The target was a bacterial acyl carrier protein: MVQKLVKSAASGEMSRHTTESKDYVMSNIEDRVRKIVAEQLGVKEEEVKAEASFVDDLGADSLDTVELVMALEEEFETEIPDEEAEKITTVQLAIDYINNNLS

The starting nanobody, numbered sequentially along the chain: QVQLQESGGGLVQAGGSLRLSCAASGSTDGIFFNGWYRQAPGKEREQVAGISSRGRTAYADSVKGRFTISRDNDTVYLQMNSLKPEDTAVYYCAASTRGSYGSPYIEKYWGQGTQVTVSS

Predicted complex (target, then binder):
């Protein structure tokens, strides 16, 4: 009798999937966004506050924000239309968009 | 590792065109973003154009409608039309890859640069 041993989230097919994994993934979105922002803008992670503006607070120029949006698209495997990307001016807005548009 | 090599720079009259190329070699299958940047004498480096692995492009306002970024396999191009003396700079290509677990999440690689000079 062979049964299907693997039914899990879409990413890996390892068969182990727990509530802790879900909680970690959800809490980790904010952490991953902050780390990407810090890396892309060359600032310390502790400077990347939720309410921080990329341009006004973190020193980004307008094209840094374009590259940052593309880095977020790659990390979270999502597309951010240009119209929406123009609205993502703070760290929290980036987190909010990603939470609302995960598939 | 990724190595990047620019070519196509040179001297051109205002209103003319140039096409820059950036050939990538090494571990290129992880590249998710390519960009062109430029630095004029006495100025800070600025982003000119970018292209994602999914083909989405973005441009600086100063070059929109004149420059076009594109990618064909491991080569990224910057078609520069209607060139102005203000476009005179060293142009650099860059590639971003996802890093290993932990830090850094993103690694960025740079070419050596190619000079573009636009005379009036």
């Amino acid at each position: 009798m062979v049964q299907k041993l693997v039914k899990s989230a879409a990413s890996g097919e390892m068969s182990r999937h727990t509530t802790e994994s879900k909680d970690y993934v959800m809490s980790n979105i904010e952490d991953r966004v902050r780390k990407i922002v810090a890396e892309q803008l060359g600032v310390k992670e502790e400077e990347v506050k939720a309410e921080a503006s990329f341009v006004d607070d973190l020193g980004a120029d307008s094209l840094d924000t374009v590259e940052l949006v593309m880095a977020l698209e790659e990390e979270f495997e999502t597309e951010i239309p240009d119209e929406e990307a123009e609205k993502i001016t703070t760290v929290q807005l980036a987190i909010d968009y990603i939470n609302n548009n995960l598939s | 590792q990724v190595q990047l090599q620019e070519s196509g720079g040179g001297l051109v009259q205002a209103g003319g065109s140039l096409r820059l190329s950036c050939a990538a070699s090494g571990s290129t299958d992880g590249i998710f973003f390519n960009g062109w940047y430029r630095q004029a004498p006495g100025k800070e480096r600025e982003q000119v154009a970018g292209i994602s692995s999914r083909g989405r492009t973005a441009y600086a306002d100063s070059v929109k409608g004149r420059f076009t970024i594109s990618r064909d396999n491991d080569t990224v191009y910057l078609q520069m039309n209607s060139l102005k003396p203000e476009d005179t700079a060293v142009y650099y290509c860059a590639a971003s890859t996802r890093g290993s677990y932990g830090s850094p999440y993103i690694e960025k690689y740079w070419g050596q640069g190619t000079q573009v000079t636009v005379s009036s």

All structures and outcomes described here were computed, with designs judged at their predicted interface, and none was measured.

## Variant 1: positions 96 and 105

In the nanobody's CDR3, Ser96 went to Lys and Tyr105 to Ser. Ser96 had only grazed the target's Glu67, while Tyr105 lay against target Lys35, Ile36 and Glu39, its backbone hydrogen-bonded to Glu39.

The variant ranked lower than the starting design and had no reliable pose. Losing the broad aromatic surface was a plausible cause, though neither substitution was tested alone.

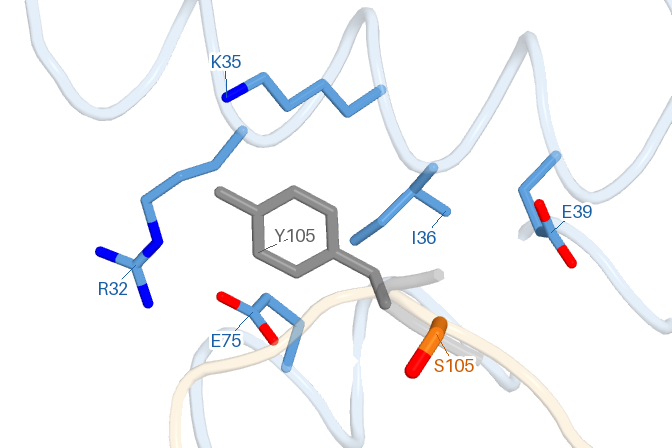
Tyr105 to Ser near target Lys35, Ile36 and Glu39, with the old side chain gray, the new one orange and target residues blue. Throughout, dashed lines are the polar contacts of just the one model drawn; the text follows the consensus of the predictions, so the two can differ.

## Variant 2: positions 33 and 52

Phe33 to Leu in CDR1 came with Ser52 to Leu in CDR2. Both original residues touched target Met70, and Phe33 also reached Glu67.

This pair was predicted to destabilize the complex, and its placement was uncertain. Leucine generally suits a methionine neighbor, but it may have been too bulky for the serine's place.

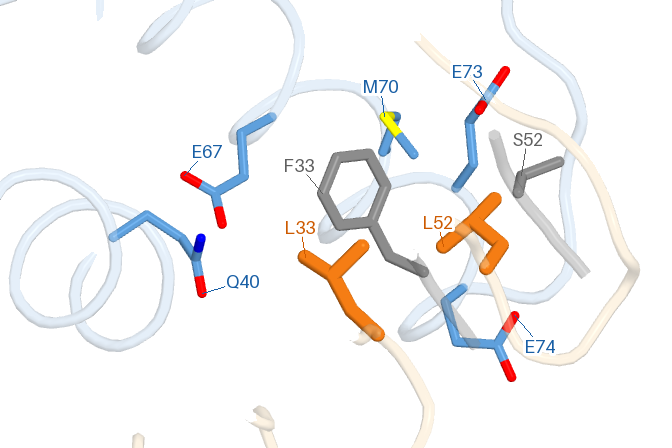
Phe33 to Leu and Ser52 to Leu beside target Glu67, Met70 and Glu74.

## Variant 3: positions 54 and 106

The substitutions were Arg54 to Leu in CDR2 and Ile106 to Leu in CDR3. Arg54 formed a salt bridge with target Glu74 and touched Glu79. Ile106 rested on target Ala71 and made a backbone hydrogen bond to Glu39.

The design ranked far lower, with no trustworthy pose. Removing a positive charge beside so many glutamates probably hurt, and the altered branching at 106 may have contributed.

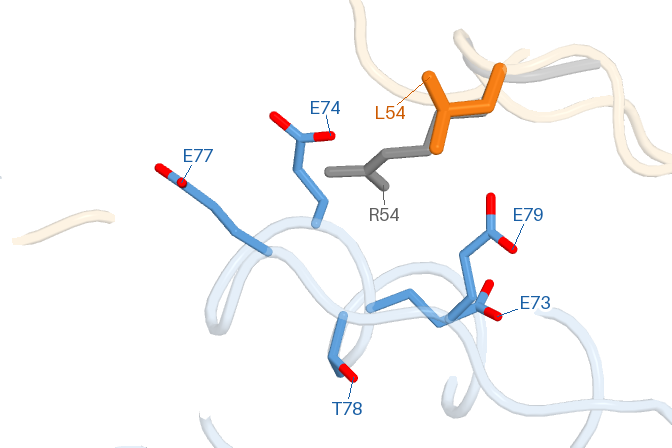
Arg54 to Leu, overlaid on the earlier pose near target Glu73, Glu74 and Glu79.

## Variant 4: positions 53 and 59

In CDR2, Ser53 became Pro and Tyr59 became Phe. They had only brushed target Glu74 and Leu63, respectively.

The ranking fell, and no clear pose emerged. Such faint contacts did not explain the drop, although proline could have distorted the loop.

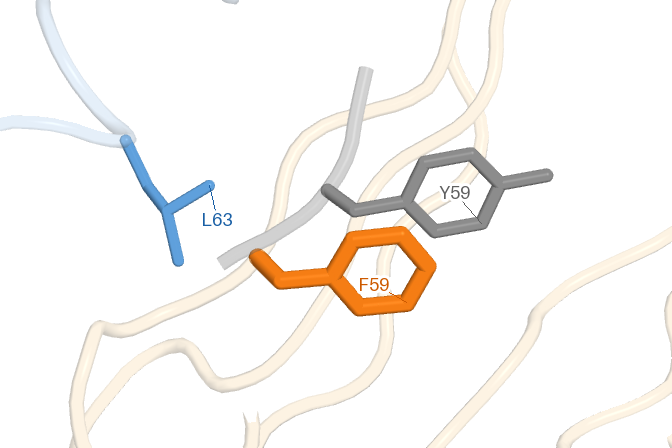
Tyr59 to Phe near target Leu63.

## Variant 5: positions 54, 57 and 105

This variant combined Arg54 to Ser, Thr57 to Ile and Tyr105 to Ser. Arg54 paired with target Glu74, Tyr105 covered target Lys35, Ile36 and Glu39, and Thr57 in CDR2 had no consistent partner.

It ranked below the incumbent and could not be placed reliably. Two long contacting side chains had been cut back to serine, so either loss could have been responsible.

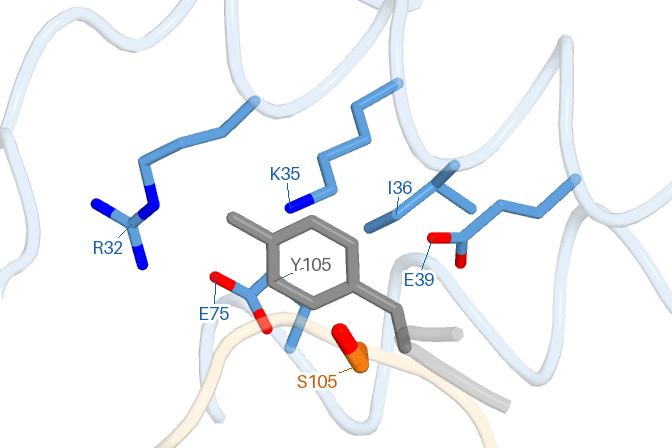
Tyr105 to Ser beside target Lys35, Ile36 and Glu39.

## Variant 6: positions 32, 56 and 104

Phe32 to Trp, Arg56 to Tyr and Pro104 to Lys altered all three CDRs. Phe32 sat on target Met70, Ala71 and Glu74. Arg56 lay along target Met70 and formed salt bridges with Glu73 and Asp82, while Pro104 skimmed Glu39.

Together they were predicted to destabilize the complex, leaving the pose unresolved. Tyrosine could not replace arginine's charge pairing, which was one likely cost.

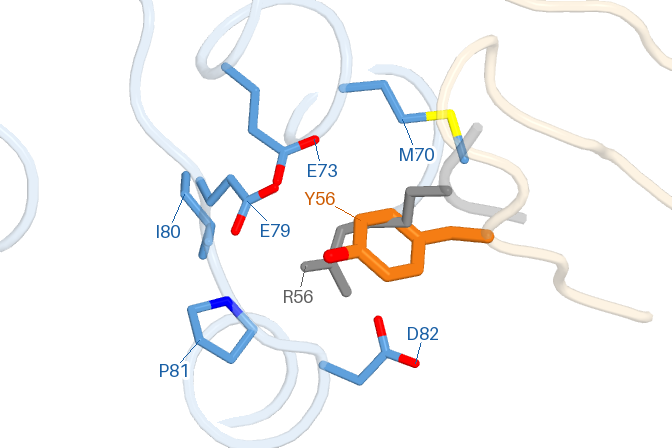
Arg56 to Tyr near target Met70, Glu73 and Asp82.

## Variant 7: positions 32 and 56

Next came Phe32 to His and Arg56 to Asn. Both old side chains leaned on target Met70, with Phe32 also covering Ala71 and Glu74, and Arg56 bridging Glu73 and Asp82.

The result ranked much lower and lacked a dependable pose. Histidine is more polar than phenylalanine, and asparagine is short and neutral, so both nonpolar contact and charge pairing probably suffered.

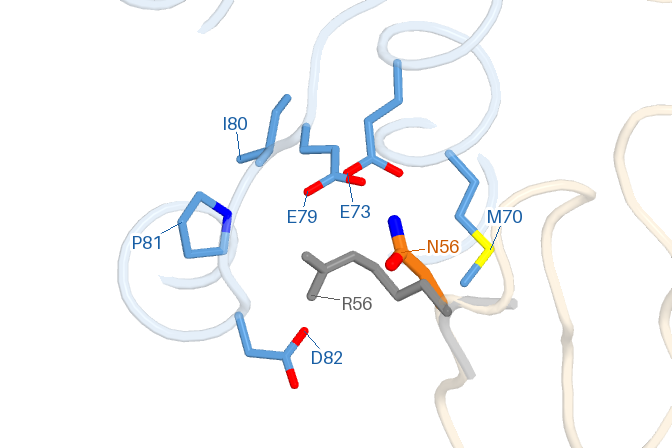
Arg56 to Asn, overlaid on the earlier pose near target Met70, Glu73 and Asp82.

## Variant 8: positions 34 and 58

Asn34 to Met in CDR1 accompanied Ala58 to Leu in CDR2. Asn34 had no regular target contact, and Ala58 touched only target Val66.

The variant ranked higher and became the incumbent, carrying both substitutions forward. Leu58 spanned target Val66, Glu67 and Met70, while Met34 still had no steady partner. The binder's framework Gln47 gained a hydrogen bond to target Glu67, and binder Ile106 lost contact with Ala71. Fuller coverage of a largely nonpolar helix face was the likeliest benefit, though an indirect role for Met34 remained possible.

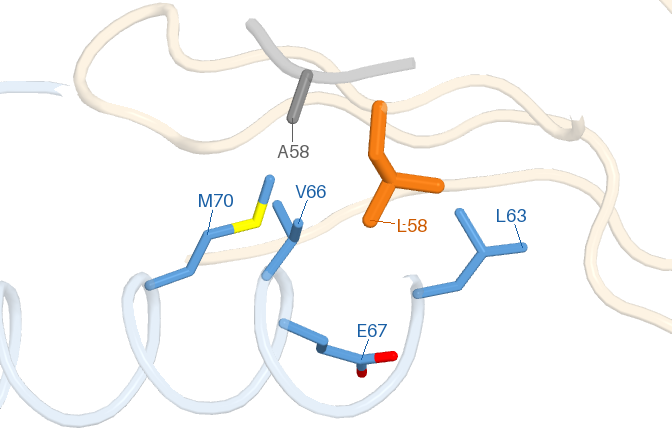
Ala58 to Leu beside target Val66, Glu67 and Met70.

## Variant 9: positions 33 and 54

Phe33 went to Ile and Arg54 to Ser. In the incumbent, Phe33 contacted target Glu67 and Met70, while Arg54 only grazed Glu73, Thr78 and Glu79.

This design ranked lower. Ile33 kept the same partners, Ser54 faintly touched target Glu73 and Glu79, and binder Gln47 lost its hydrogen bond to Glu67. Even a loosely placed arginine may have helped by offsetting the nearby negative charge.

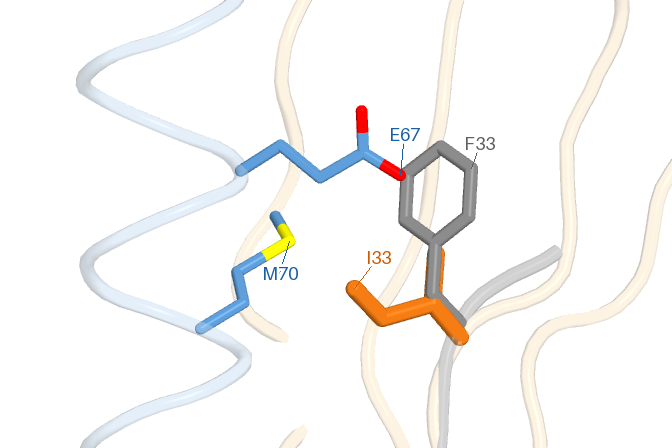
Phe33 to Ile beside target Glu67 and Met70.

## Variant 10: positions 33, 57 and 96

Phe33 to Ile was joined by Thr57 to Arg and Ser96 to Lys. Phe33 rested on target Glu67 and Met70, Thr57 brushed Val66 and Met70, and Ser96 hardly reached Glu67.

The combination was predicted to stabilize the complex, and all three were kept. Lys96 formed a salt bridge with target Glu67 and a hydrogen bond to Gln40, while Ile33 and Arg57 retained their predecessors' contacts. Binder Ser53 gained a hydrogen bond to target Glu74, although binder Tyr37 and Ile106 lost theirs to Glu67 and Glu39.

The new charge pair was the most evident explanation. Since Lys96 and Ile33 had each appeared in lower-ranked variants, those earlier drops may have come from the accompanying serines at 105 and 54.

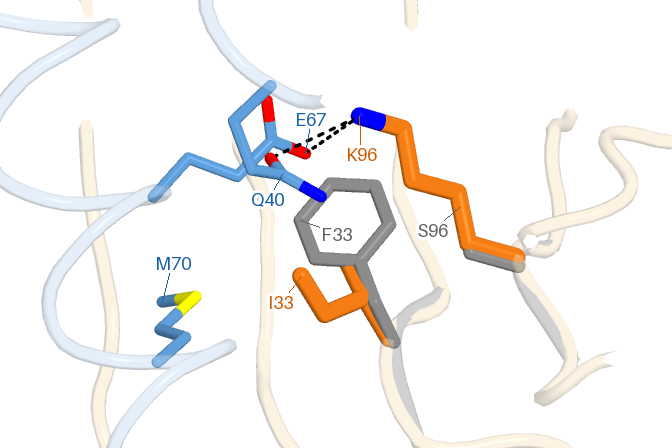
Phe33 to Ile and Ser96 to Lys near target Gln40, Glu67 and Met70, with the old binder overlaid on the new pose.

## Variant 11: positions 32, 53 and 58

The changes were Phe32 to Thr, Ser53 to Asn and Leu58 to Thr. Phe32 covered target Ala71 and Glu74, Ser53 hydrogen-bonded to Glu74, and Leu58 spanned Val66, Glu67 and Met70.

The ranking dropped sharply, and no convincing pose remained. Small, polar threonines probably covered the target helix poorly in place of two large hydrophobic groups.

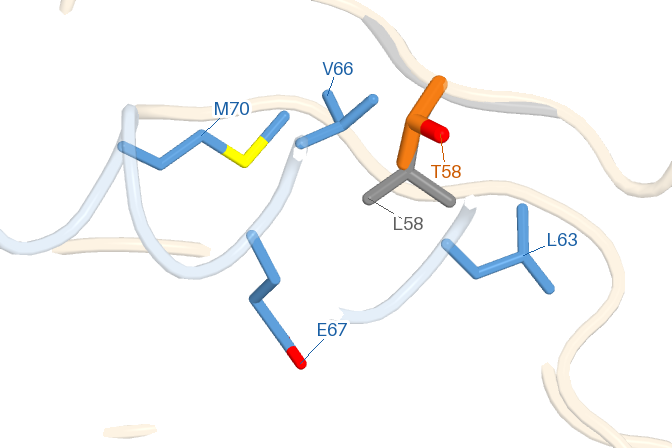
Leu58 to Thr, overlaid on the earlier pose near target Val66, Glu67 and Met70.

## Variant 12: positions 52 and 100

Ser52 to Tyr was paired with Ser100 to Asn. Ser52 sat against target Met70, whereas Ser100 in CDR3 had no lasting contact.

A large destabilization was predicted, with the binder's placement unclear. Together with the earlier leucine, this suggested that position 52 had little room for bulk.

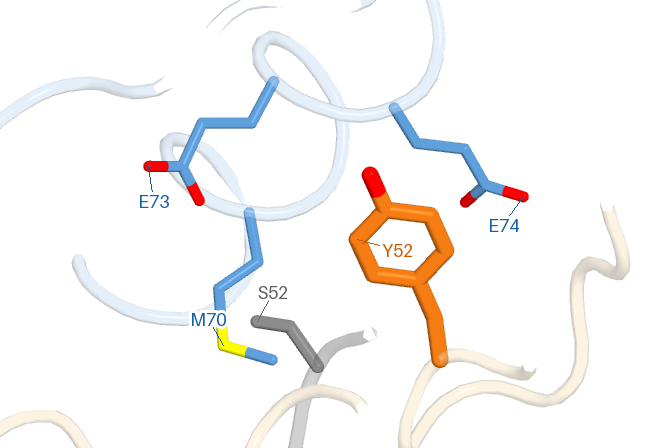
Ser52 to Tyr near target Met70, Glu73 and Glu74.

## Variant 13: positions 50 and 56

In CDR2, Gly50 went to Tyr and Arg56 to Pro. Gly50 lightly touched target Met70. Arg56 lay across target Val69 and Met70, paired with Glu73 and Asp82, and hydrogen-bonded to the Ile80 backbone.

The variant ranked far below the incumbent and yielded no reliable pose. Proline could offer none of those polar interactions, and tyrosine may have crowded target Met70.

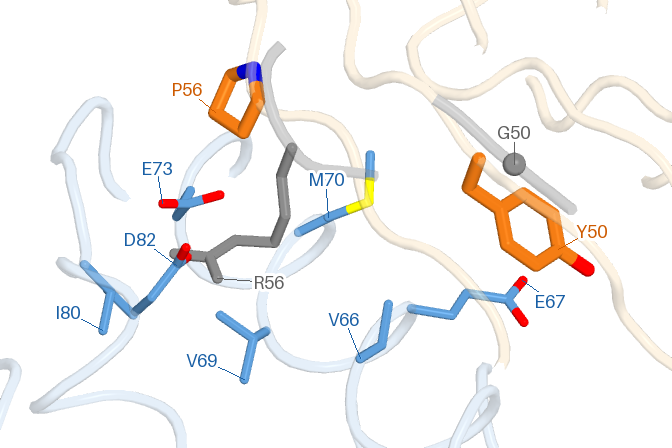
Arg56 to Pro and Gly50 to Tyr near target Met70, Glu73, Ile80 and Asp82.

## Variant 14: positions 97 and 106

Thr97 to Ala and Ile106 to Phe both fell in CDR3. Thr97 had no consistent partner, and Ile106 touched target Glu39.

This pair ranked higher and passed into the incumbent. Phe106 reached target Ile36, Glu39 and Ala71, and binder Arg54 picked up contact with Thr78. The larger ring probably filled space between two target helices, though Ala97, still without steady contact, could have influenced the loop's shape.

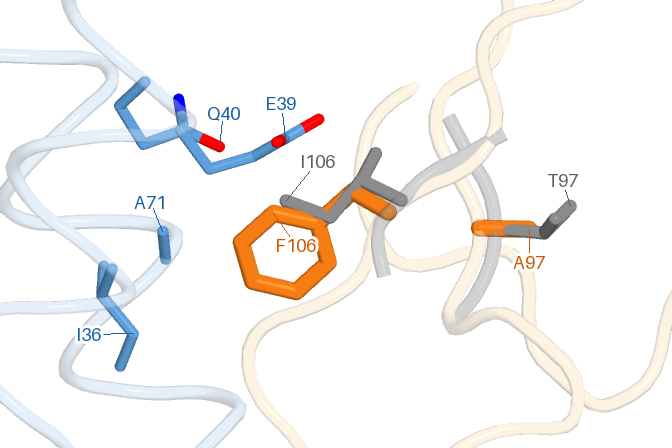
Ile106 to Phe and Thr97 to Ala near target Ile36, Glu39 and Ala71.

## Variant 15: positions 32, 57 and 104

This variant carried Phe32 to Asp, Arg57 to Pro and Pro104 to Gly. Phe32 lay on target Ala71 and Glu74, Arg57 skimmed Val66 and Met70, and Pro104 grazed Glu39.

It was predicted to destabilize the complex severely, and the pose was uncertain. Aspartate would likely be repelled by target Glu74, and adding and removing prolines may have reshaped both loops.

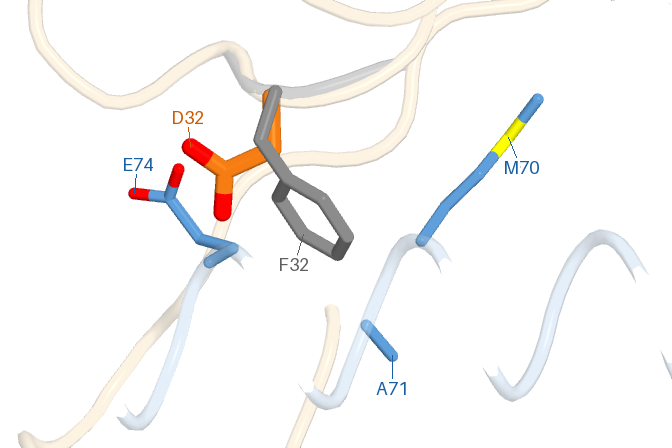
Phe32 to Asp, overlaid on the earlier pose near target Met70, Ala71 and Glu74.

## Variant 16: positions 32 and 96

Phe32 became Ile and Lys96 became Leu. Phe32 contacted target Ala71 and Glu74, while Lys96 made a hydrogen bond to Gln40 and a salt bridge with Glu67.

The design ranked lower. Ile32 kept the same partners, but Leu96 only brushed target Gln40 and Ala71. Binder Lys108 took up a salt bridge with Glu67, while binder Gln47 and Arg54 lost hydrogen bonds. The replacement charge pair apparently did not make up for these losses.

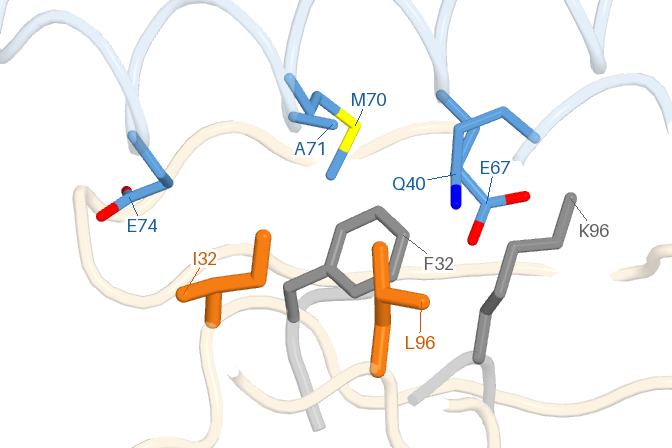
Phe32 to Ile and Lys96 to Leu near target Gln40, Glu67, Ala71 and Glu74.

## Variant 17: positions 58 and 106

Leu58 to Ile came with Phe106 to Leu. Leu58 covered target Val66, Glu67 and Met70, and Phe106 touched Ile36, Glu39 and Ala71.

The ranking fell steeply. Ile58 no longer reached target Glu67, and Leu106 contacted only Glu39 and Gln40. Binder Tyr37 regained its hydrogen bond to Glu67, but Arg54 lost one to the target's Glu73 backbone. Both replacements were hydrophobic, so shape and reach probably mattered.

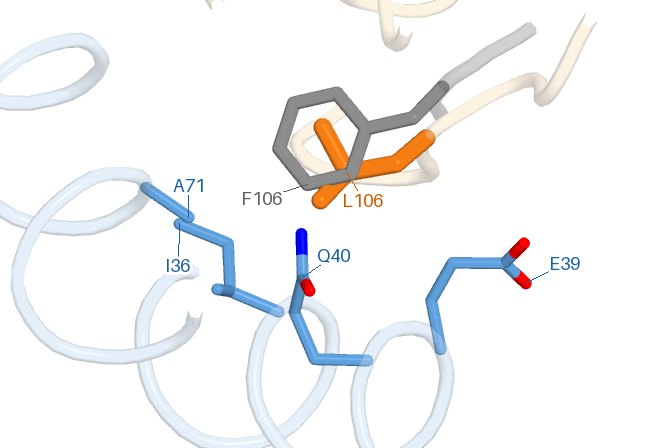
Phe106 to Leu near target Ile36, Glu39, Gln40 and Ala71.

## Variant 18: positions 98 and 99

In CDR3, Arg98 went to Phe and Gly99 to Val. Arg98 formed a salt bridge with target Glu75, and Gly99 had no regular contact.

The pair was predicted to stabilize the complex, and both were retained. Phe98 lay against target Ala71, Glu74 and Glu75, while Val99 had no steady partner. Binder Tyr101 gained a hydrogen bond to target Glu77 and binder Phe32 reached Gln40. Meanwhile, binder Lys96 lost its hydrogen bond to Gln40, and Phe106 left Ile36 and Ala71.

A ring covering alanine and the glutamates' nonpolar stems may have been worth more than the salt bridge. Valine could also have stiffened the loop.

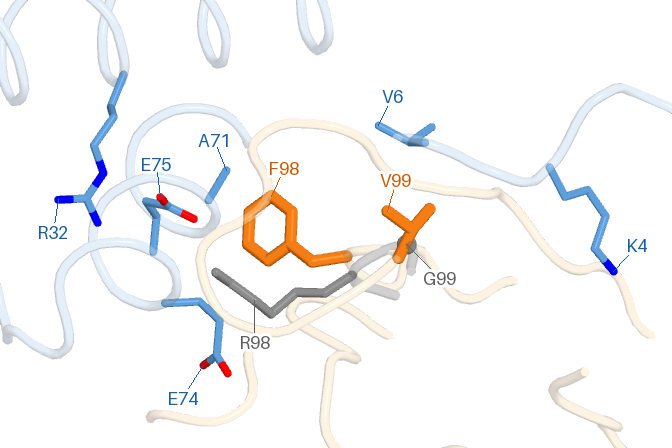
Arg98 to Phe and Gly99 to Val near target Ala71, Glu74 and Glu75.

## Variant 19: positions 57, 58 and 96

The substitutions were Arg57 to His, Leu58 to Val and Lys96 to His. Arg57 grazed target Val66 and Met70, Leu58 spanned Val66, Glu67 and Met70, and Lys96 paired with Glu67.

This variant ranked much lower. His57 only skimmed target Met70, Val58 fell short of Glu67, and His96 brushed Gln40 and Glu67 without a salt bridge. Binder Phe32 and Arg54 also lost contacts. Shorter, largely uncharged side chains probably weakened the predicted hold around target Glu67.

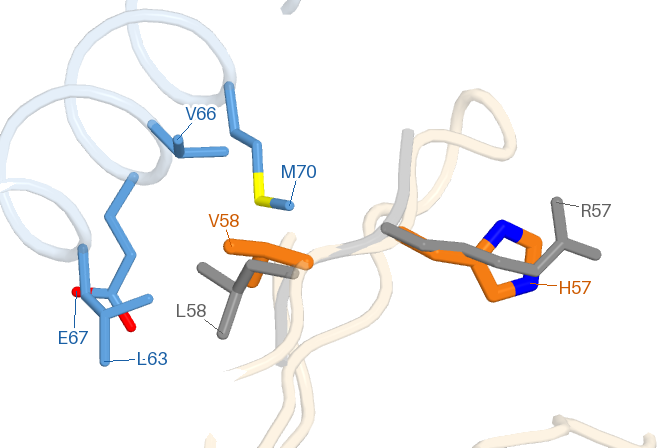
Leu58 to Val and Arg57 to His near target Val66, Glu67 and Met70.

## The overall design and the target's preferences

Variant 18 was the best design, ranking far higher than the start with a confidently predicted interface. It carried the new binder residues Ile33, Met34, Arg57, Leu58, Lys96, Ala97, Phe98, Val99 and Phe106.

Its sequence was: QVQLQESGGGLVQAGGSLRLSCAASGSTDGIFIMGWYRQAPGKEREQVAGISSRGRRLYADSVKGRFTISRDNDTVYLQMNSLKPEDTAVYYCAAKAFVSYGSPYFEKYWGQGTQVTVSS

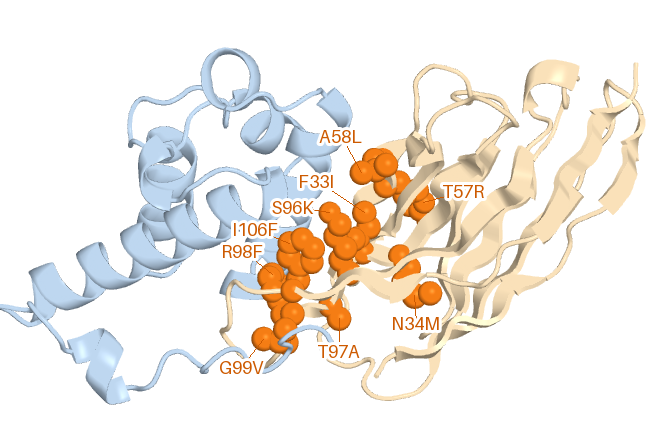
The whole final complex, with the target pale blue, the binder pale orange and side chains that differ from the start as orange spheres.

The predictions favored hydrophobic cover over the target's Val66, Met70 and Ala71, supplied by binder Leu58, Ile33, Phe32 and Phe98. Leucine appeared to fit position 58 better than alanine or beta-branched residues. Aromatic side chains were favored at binder positions 105 and 106, beside target Glu39.

Around that patch, the predictions favored long, positive side chains: binder Arg56 for target Glu73 and Asp82, Lys96 for Glu67, and Arg54 along Glu73 and the Glu77 to Glu79 loop. Binder Gln47, Ser53 and Tyr101 added hydrogen bonds to target Glu67, Glu74 and Glu77. Not every glutamate needed a countercharge, as Phe98 beside target Glu75 suggested.

The predictions argued against bulk at binder positions 50 and 52, proline in CDR2, polar or acidic residues at 32, and removing the charge at 54, 56 or 96. Because substitutions were always tested in groups, each of these preferences remained an inference.